Researcher: A phenylalanine in a loop is the landmark of this site on a bacterial ThuA-like domain-containing protein.

The target sequence is: MRRQMMNDIDITVAVVTGKHTFDVLGFQQMFNSMSNIEFYLQDLENFVADVGRYNDKYDVVLFYNFHQQTPVADERDGTTILNSINRLAENGQGIFVLHHAILAFPHWEIWSQIVGIANRRFGYHDNQNIQTDPMNESHPITSGLKSWQMVDETYTMNEVRDDSQPLLVINHTNSMNKVGWTRHYGNSRVFCYQSGHDNQSFSNPNFRTVVFRGLQWLANRI

The starting minibinder, 90 residues long, is: MKISEEFALEMYEKALEAIEEGDSRIGPVPGRSDMTFRIDATRNKEAVVIHLVVKKNGLFKVREYQELLKKDLTKENVKKIMDEFVEKVE

Predicted complex (target, then binder):
Amino acid sequence: MRRQMMNDIDITVAVVTGKHTFDVLGFQQMFNSMSNIEFYLQDLENFVADVGRYNDKYDVVLFYNFHQQTPVADERDGTTILNSINRLAENGQGIFVLHHAILAFPHWEIWSQIVGIANRRFGYHDNQNIQTDPMNESHPITSGLKSWQMVDETYTMNEVRDDSQPLLVINHTNSMNKVGWTRHYGNSRVFCYQSGHDNQSFSNPNFRTVVFRGLQWLANRI
Amino acid sequence: MKISEEFALEMYEKALEAIEEGDSRIGPVPGRSDMTFRIDATRNKEAVVIHLVVKKNGLFKVREYQELLKKDLTKENVKKIMDEFVEKVE
Repeated sequence: MRRQMMNDIDITVAVVTGKHTFDVLGFQQMFNSMSNIEFYLQDLENFVADVGRYNDKYDVVLFYNFHQQTPVADERDGTTILNSINRLAENGQGIFVLHHAILAFPHWEIWSQIVGIANRRFGYHDNQNIQTDPMNESHPITSGLKSWQMVDETYTMNEVRDDSQPLLVINHTNSMNKVGWTRHYGNSRVFCYQSGHDNQSFSNPNFRTVVFRGLQWLANRI
Repeated sequence: MKISEEFALEMYEKALEAIEEGDSRIGPVPGRSDMTFRIDATRNKEAVVIHLVVKKNGLFKVREYQELLKKDLTKENVKKIMDEFVEKVE
């Protein structure tokens, strides 16, 4: 099965996973549904292996990983992870932090600055019926987007810092309130989106619209 | 080309590791420095998805992928998938 159209590629995306199971086929089908996107599914170790060589070619790096260890500057893997993140920020490559990647590197200050939540201790609730409400209709990601319902995993954790621009909210007893927000880190645009646990979100057309527009905004296309 | 029995055994062990750890990888394929395999466990850990990743122009692209149910996870079945994937991209 061909996973992308051969023509009309506008945005090249690294999709970085690892250290957490996920609905692998549905996740890839979501990206395959997006016009003019070429995505490169890879683990974090592959992504960092090309720092300073080919990684500059990605317009956006989408993180869907769950690595729990803080990168250590004096160790080879830690140094390469650190250098990769610094390179993204220097080059202004877009940074998408999706779902459980918000919880990655829980004690790493750099990731806390990217995400906008310093203490990322969390609770979670499976299979919650949620209504997602756009709150900034002038922003390109949410322009014209209406509220929608879906089933997803929710997190309870600290709200994002006020130097963030909230875009999506969930008013639900088992969820943090702001679930989609933008930030800047170095020269990079950052978009964080808490939803996206399984195929119930990956197949949802509104969820797909948010992810697609997120990629476009992060790549400065909108 | 055909994947060696030894490399297929290593891949089988990496698939078991993926079920335990969430994911694993193995490569480069002997004789093909541009090819690696990536294995991801499904959410319920009842299957793995085996990916052939090919480096082209410096980027790592998934060229083939297939789900293999945990109950069907054997060295023979892993080798069959690996051989089929490599043949397809050659």

How do the two fit together?

Modeller: Every structure and binding outcome here is a computed prediction, not a measurement. That landmark is target Phe22, which pairs backbone to backbone with binder Arg43. Along the binder's strands, Asp40, Val49, Tyr65 and Glu67 cover a patch formed by target Phe22, Val24 and Leu25, and binder His51 hydrogen-bonds to target Gln28. Binder Arg25 and Arg38 reach the polar region around target Asp43, while binder Leu59 lies among target Tyr40, Tyr54, Lys57 and Tyr58. Each mutant is compared with the template, meaning the best design so far.

Researcher: What happens with R43L and H51L?

Modeller: The mutant scores about level with the start, which remains the template. In the binder's loop, Leu43 rests against target Thr21, Phe22 and Asp23 but gives up arginine's hydrogen bonds to Phe22 and His197. Binder Leu51 trades the hydrogen bond to target Gln28 for packing against Val24 and Gln28. Gains and losses may cancel.

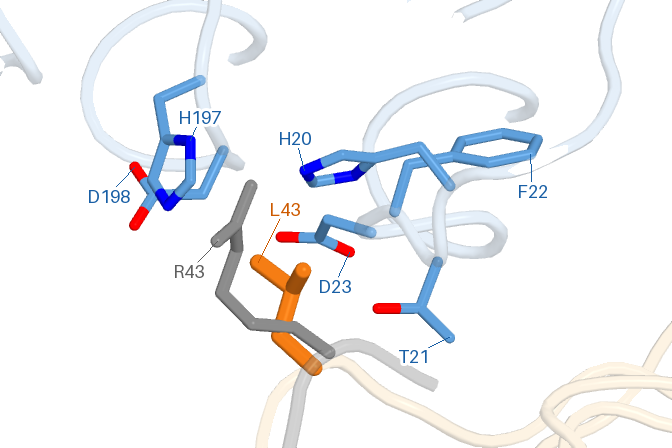
R43L is shown with the old side chain in gray, the new one in orange, and target residues including Thr21, Phe22 and His197 in blue. The close-ups each come from a single predicted structure, whose polar contacts are dashed; the text follows the consensus of the predictions, so the two can differ.

Researcher: And R43L together with T42V?

Modeller: That pair scores far above the start and becomes the template. Binder Leu43 packs against target Phe22, His197 and Asp198, as arginine did, and adds Thr21, though the hydrogen bonds go. Binder Val42, like threonine, only grazes target Thr21 and Phe22. A less polar loop may suit this partly aromatic surface, but neither swap can take the credit alone.

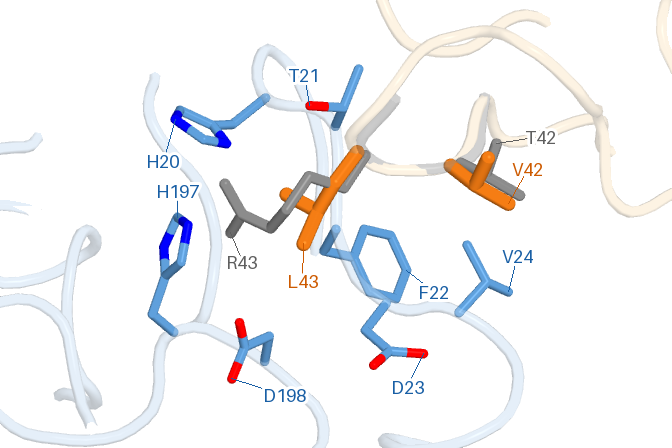
R43L and T42V are shown beside target Thr21, Phe22, His197 and Asp198.

Researcher: With those carried forward, what about K45N and Y65R?

Modeller: They are expected to hurt badly. In the template, binder Lys45 leans on target Thr21, and binder Tyr65, on the fourth strand, covers target Leu25. The mutant has no reliable placement, so its contacts are unknown. Putting a charge where a ring covered leucine is one plausible cost.

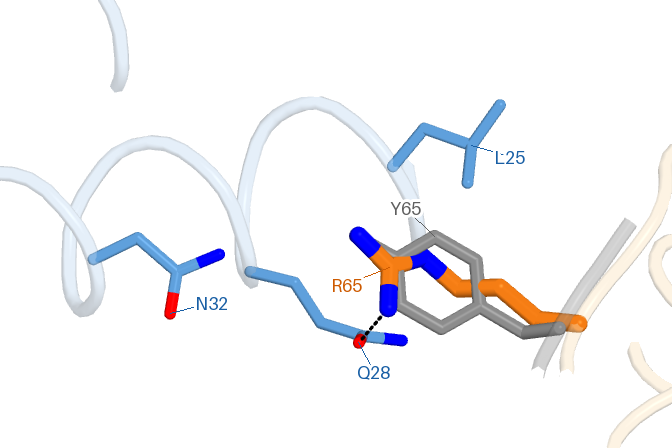
Y65R is shown with target Leu25, Gln28 and Asn32.

Researcher: How do A41T and L43Y fare?

Modeller: They score below the template. Binder Thr41 settles against target Thr21, which alanine only brushed. Binder Tyr43 makes hydrogen bonds to target His197 and the Phe22 backbone but lacks leucine's contact with Asp198, and binder Lys45 leaves Thr21. The larger residues may fit the loop less well despite the added bonds.

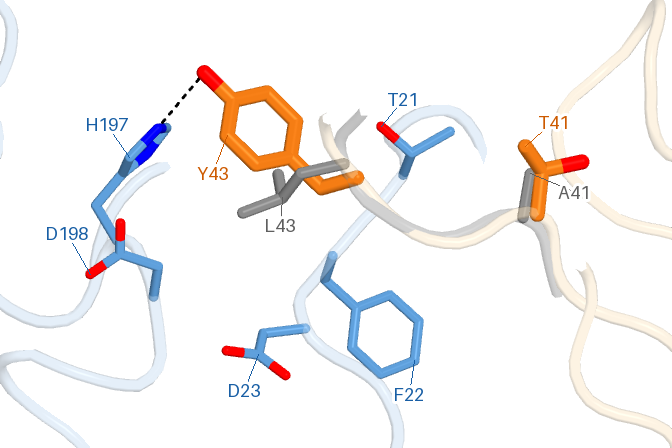
L43Y and A41T appear beside target Thr21, Phe22, His197 and Asp198.

Researcher: What do H51Q and D72Y do?

Modeller: This mutant scores far below the template. On the binder's third strand, Gln51 keeps the hydrogen bond that histidine made to target Gln28, and binder loop position 72 has no lasting target contact before or after. The contacts don't explain the drop.

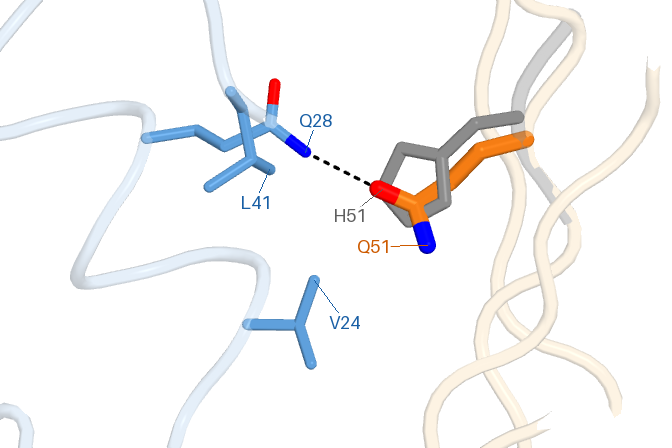
H51Q is shown with target Val24, Gln28 and Leu41.

Researcher: Suppose the swaps are A41N and E67V.

Modeller: Together they are expected to hurt a great deal. Binder Ala41 sits at the fringe of target Thr21, Phe22 and Val24, and binder Glu67 lies against target Leu25. No dependable complex emerges for the mutant, so I can't tell whether the larger polar residue at 41 or the shorter branched one at 67 is responsible.

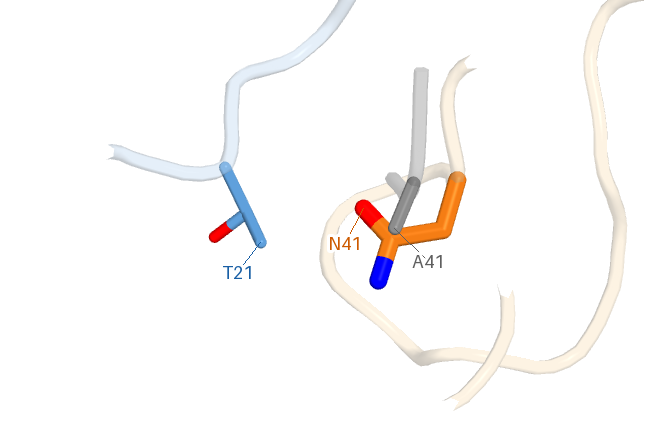
A41N is shown near target Thr21.

Researcher: Where do K45S and H51N land?

Modeller: They score below the template. Binder Ser45 loses lysine's contact with target Thr21, and binder Asn51 scarcely reaches target Gln28, histidine's hydrogen-bond partner. Binder Leu43 gains a backbone bond to target Phe22, but that apparently doesn't offset the shorter reach of the new side chains.

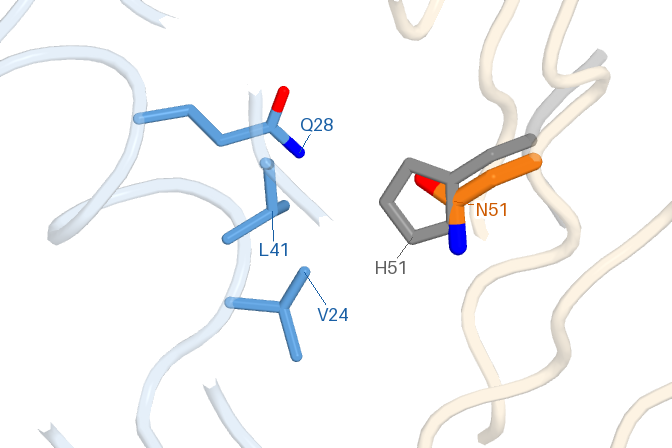
H51N appears with target Val24, Gln28 and Leu41.

Researcher: What about L43Q with H51L?

Modeller: That combination scores far below the template. Binder Gln43 hydrogen-bonds to target His197 but loses leucine's packing on Asp198. Binder Leu51 cannot keep the bond to target Gln28 and only skims Leu41. Binder Asp23, Asp40 and Lys45 also lose contacts along the target's Phe22 loop, suggesting a poorer fit there.

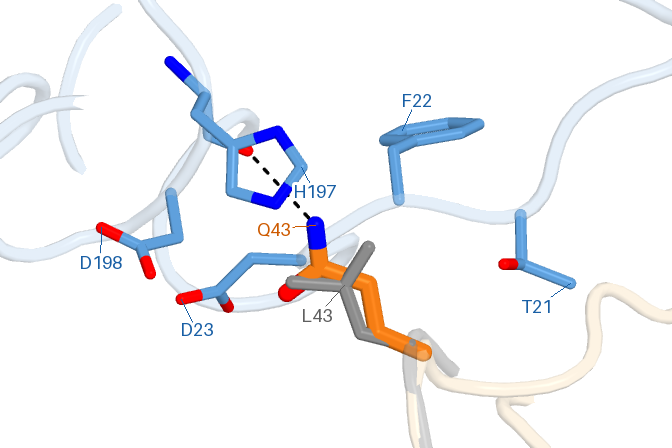
L43Q is shown among target Thr21, Phe22, Asp23 and His197.

Researcher: And L43H with N57W?

Modeller: The pair is expected to hurt severely. The template has Leu43 against target Phe22 and its neighbours, and binder Asn57, in another loop, making a backbone hydrogen bond to target Lys57. The mutant cannot be placed with confidence, so either loop could be the cause.

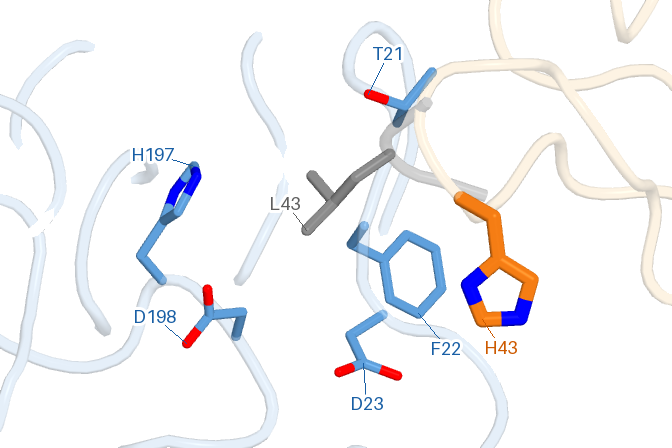
L43H, with the mutant laid onto the template's pose, is shown near target Phe22, His197 and Asp198.

Researcher: How does the template take V42L and V62M?

Modeller: The mutant scores far below it. Binder Leu42 now reaches target Val24, and binder Met62 touches target Leu41 as valine did. However, binder His51 and Lys61 lose their hydrogen bonds to target Gln28 and Phe39, and binder Glu67 comes off target Leu25. The extra bulk may shift the sheet, even though a salt bridge forms between binder Lys55 and target Asp50.

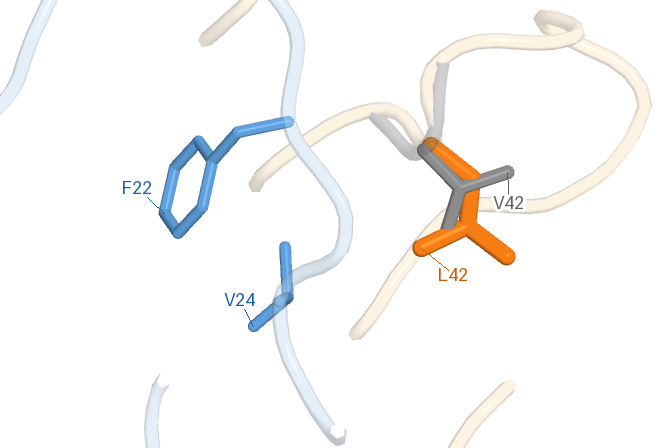
V42L is shown beside target Phe22 and Val24.

Researcher: What is predicted for R25N and D40F?

Modeller: They are expected to hurt substantially. On the binder's first strand, Asn25 hydrogen-bonds to target Asp43 and Asn46 but cannot replace arginine's salt bridge to Asp43. On the second, Phe40 adds target Leu41 to the existing Phe22 and Val24 contacts, while binder Arg38 changes partners and loses target Thr17. The missing charge or the bulky ring could be at fault.

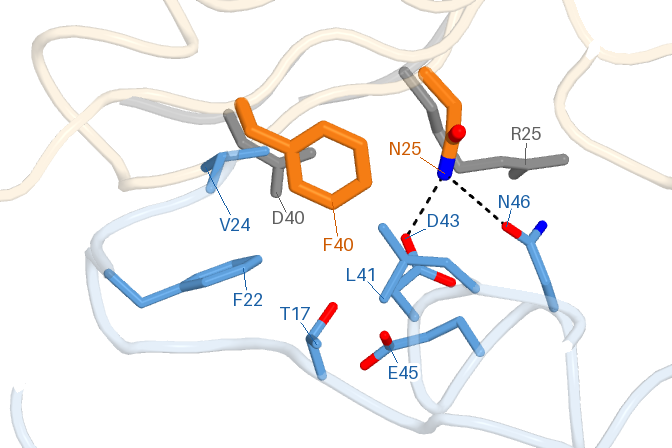
D40F and R25N appear with target Phe22, Val24, Leu41, Asp43 and Asn46.

Researcher: What comes of V49Q and K55E?

Modeller: They score far below the template. Binder Val49 sits on target Val24 and Leu25, whereas binder Lys55 has no consistent partner. A polar amide probably suits that hydrophobic patch poorly, but the mutant's position is too uncertain to confirm it, and the charge reversal may matter too.

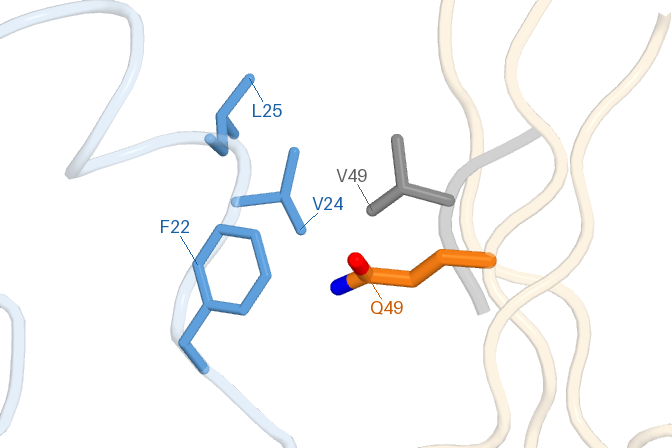
V49Q is shown with target Phe22, Val24 and Leu25.

Researcher: How about K45H and G58N?

Modeller: They are expected to make little difference, so the template stays. Binder His45 takes over lysine's contact with target Thr21, and binder Asn58 rests on target Tyr54, which glycine hardly met. Both loops seem to accept these swaps without benefiting.

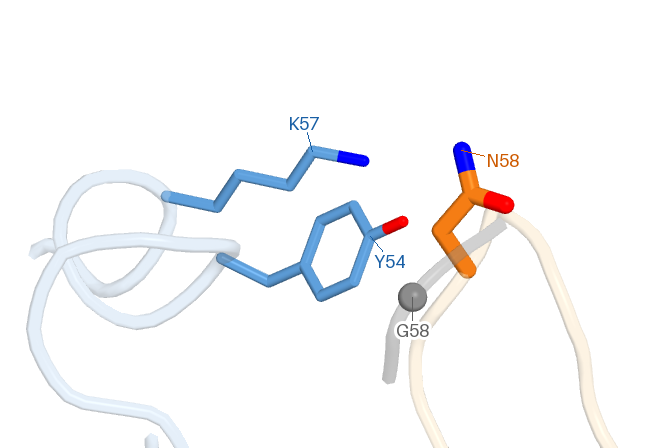
G58N is shown beside target Tyr54 and Lys57.

Researcher: What do G58Y and K61L give?

Modeller: They are expected to hurt heavily. In the template, binder Gly58 just skims target Asp50 and Tyr54, while binder Lys61, on the fourth strand, lies along target Tyr40 and hydrogen-bonds to the Phe39 backbone. The mutant yields no trustworthy arrangement. Leucine's side chain cannot donate a hydrogen bond, and tyrosine may crowd the loop, so either could contribute.

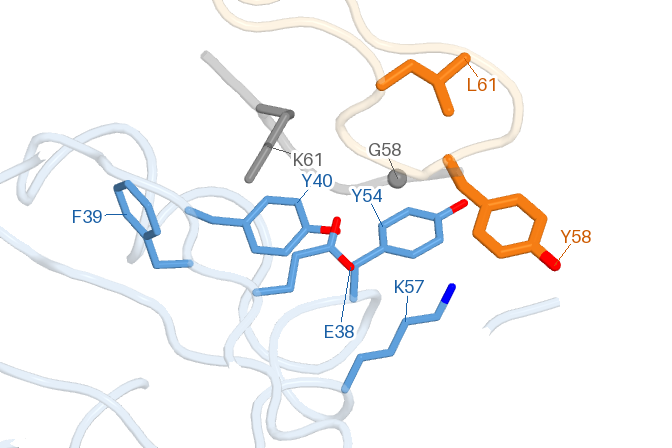
K61L and G58Y, with the mutant laid onto the template's pose, appear near target Phe39, Tyr40 and Tyr54.

Researcher: And F60P with F85H?

Modeller: This pair is expected to help, and the mutant becomes the template. On the binder's fourth strand, Pro60 packs against target Gln42, where phenylalanine made only glancing contact. Binder position 85, in the second helix, has no steady target partner either way. Binder Lys56 gains a salt bridge to target Glu38, Leu59 picks up target Lys57, and Leu43 forms the backbone bond to target Phe22. Proline may reshape the strand favorably, though its effect isn't separated from that of His85.

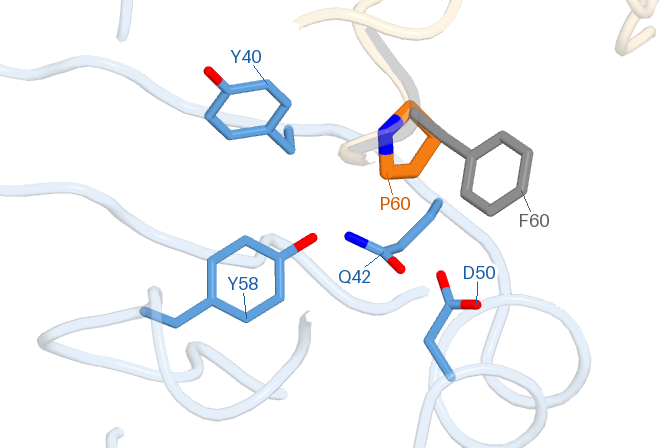
F60P is shown with target Tyr40, Gln42, Asp50 and Tyr58.

Researcher: Keeping those, what happens with H51T and V62H?

Modeller: The mutant scores below the template. Binder Thr51 loses touch with target Gln28, and binder His62 takes up that hydrogen bond while keeping valine's contact with target Leu41. The handover may disturb the neighbouring residues: binder Lys56 loses its salt bridge, Leu59 leaves target Tyr54, and Pro60 moves from target Gln42 to Tyr40.

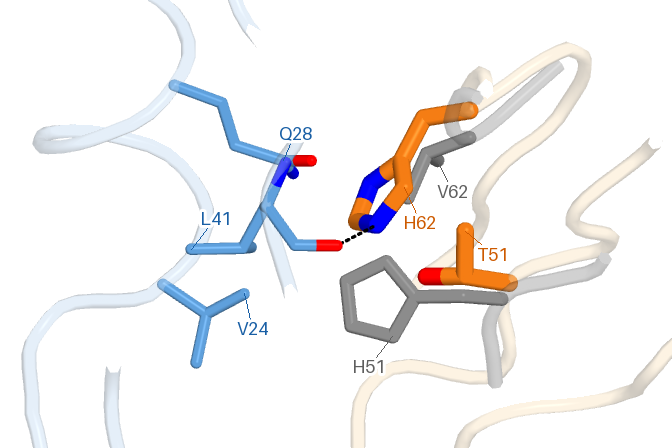
V62H and H51T appear with target Val24, Gln28 and Leu41.

Researcher: How do V42Y and L59W compare?

Modeller: They score about even with the template, which stays. Where valine made only light contact, binder Tyr42 lies against target Asp23 and Val24 and hydrogen-bonds to the Leu25 backbone. Binder Trp59 keeps most of leucine's partners, exchanging target Tyr54 for Thr12. The backbone bond to target Phe22 passes from binder Leu43 to Ala41, and a salt bridge from binder Lys55 to target Asp50 replaces that of binder Lys56. These trades appear to balance.

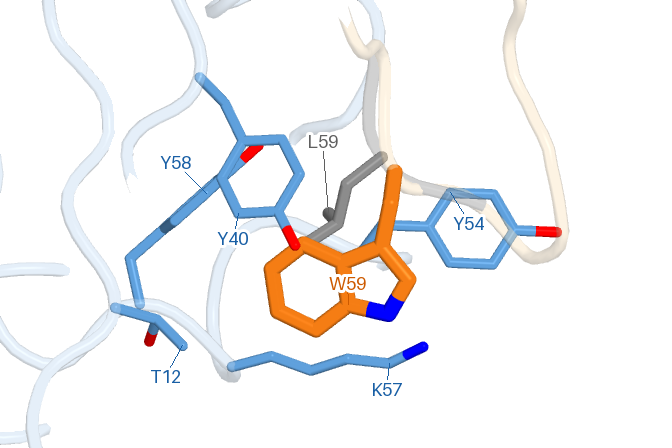
L59W is shown among target Thr12, Tyr40, Tyr54, Lys57 and Tyr58.

Researcher: Which design ranks highest overall?

Modeller: The one carrying T42V, R43L, F60P and F85H. It scores far above the start, and its interface is predicted with confidence.

Its sequence is: MKISEEFALEMYEKALEAIEEGDSRIGPVPGRSDMTFRIDAVLNKEAVVIHLVVKKNGLPKVREYQELLKKDLTKENVKKIMDEHVEKVE

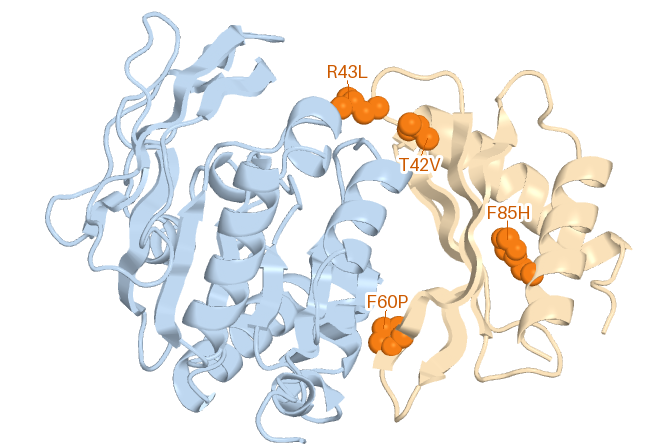
The whole final complex is shown with the target in pale blue, the binder in pale orange, and the side chains that differ from the start as orange spheres.

Researcher: So what does this target want from a binder?

Modeller: The swaps come in pairs, so preferences at single positions are inferences. The predictions favor a nonpolar loop, binder Val42 and Leu43, against target Thr21, Phe22 and His197, with a small Ala41 beside it. Mutants that replace that leucine with tyrosine, glutamine or histidine all score lower, even when they add hydrogen bonds.

Across the sheet, they favor binder Val49 and Tyr65 covering the target's Val24 and Leu25 patch, and histidine at binder 51 reaching target Gln28. At the target's tyrosine cluster they favor a hydrophobic residue at binder 59, leucine or perhaps tryptophan, next to Pro60, which comes paired with His85. Long basic side chains serve the polar edges: binder Arg25 near target Asp43 and Asn46, Arg38 at target Thr17 and Gln42, and Lys56 and Lys61 at target Glu38.

The predictions argue against removing those positive charges, putting glutamine or arginine over the hydrophobic patch, and shortening the side chain at binder 51. An added contact is no sure gain, since it often comes with losses elsewhere along the interface.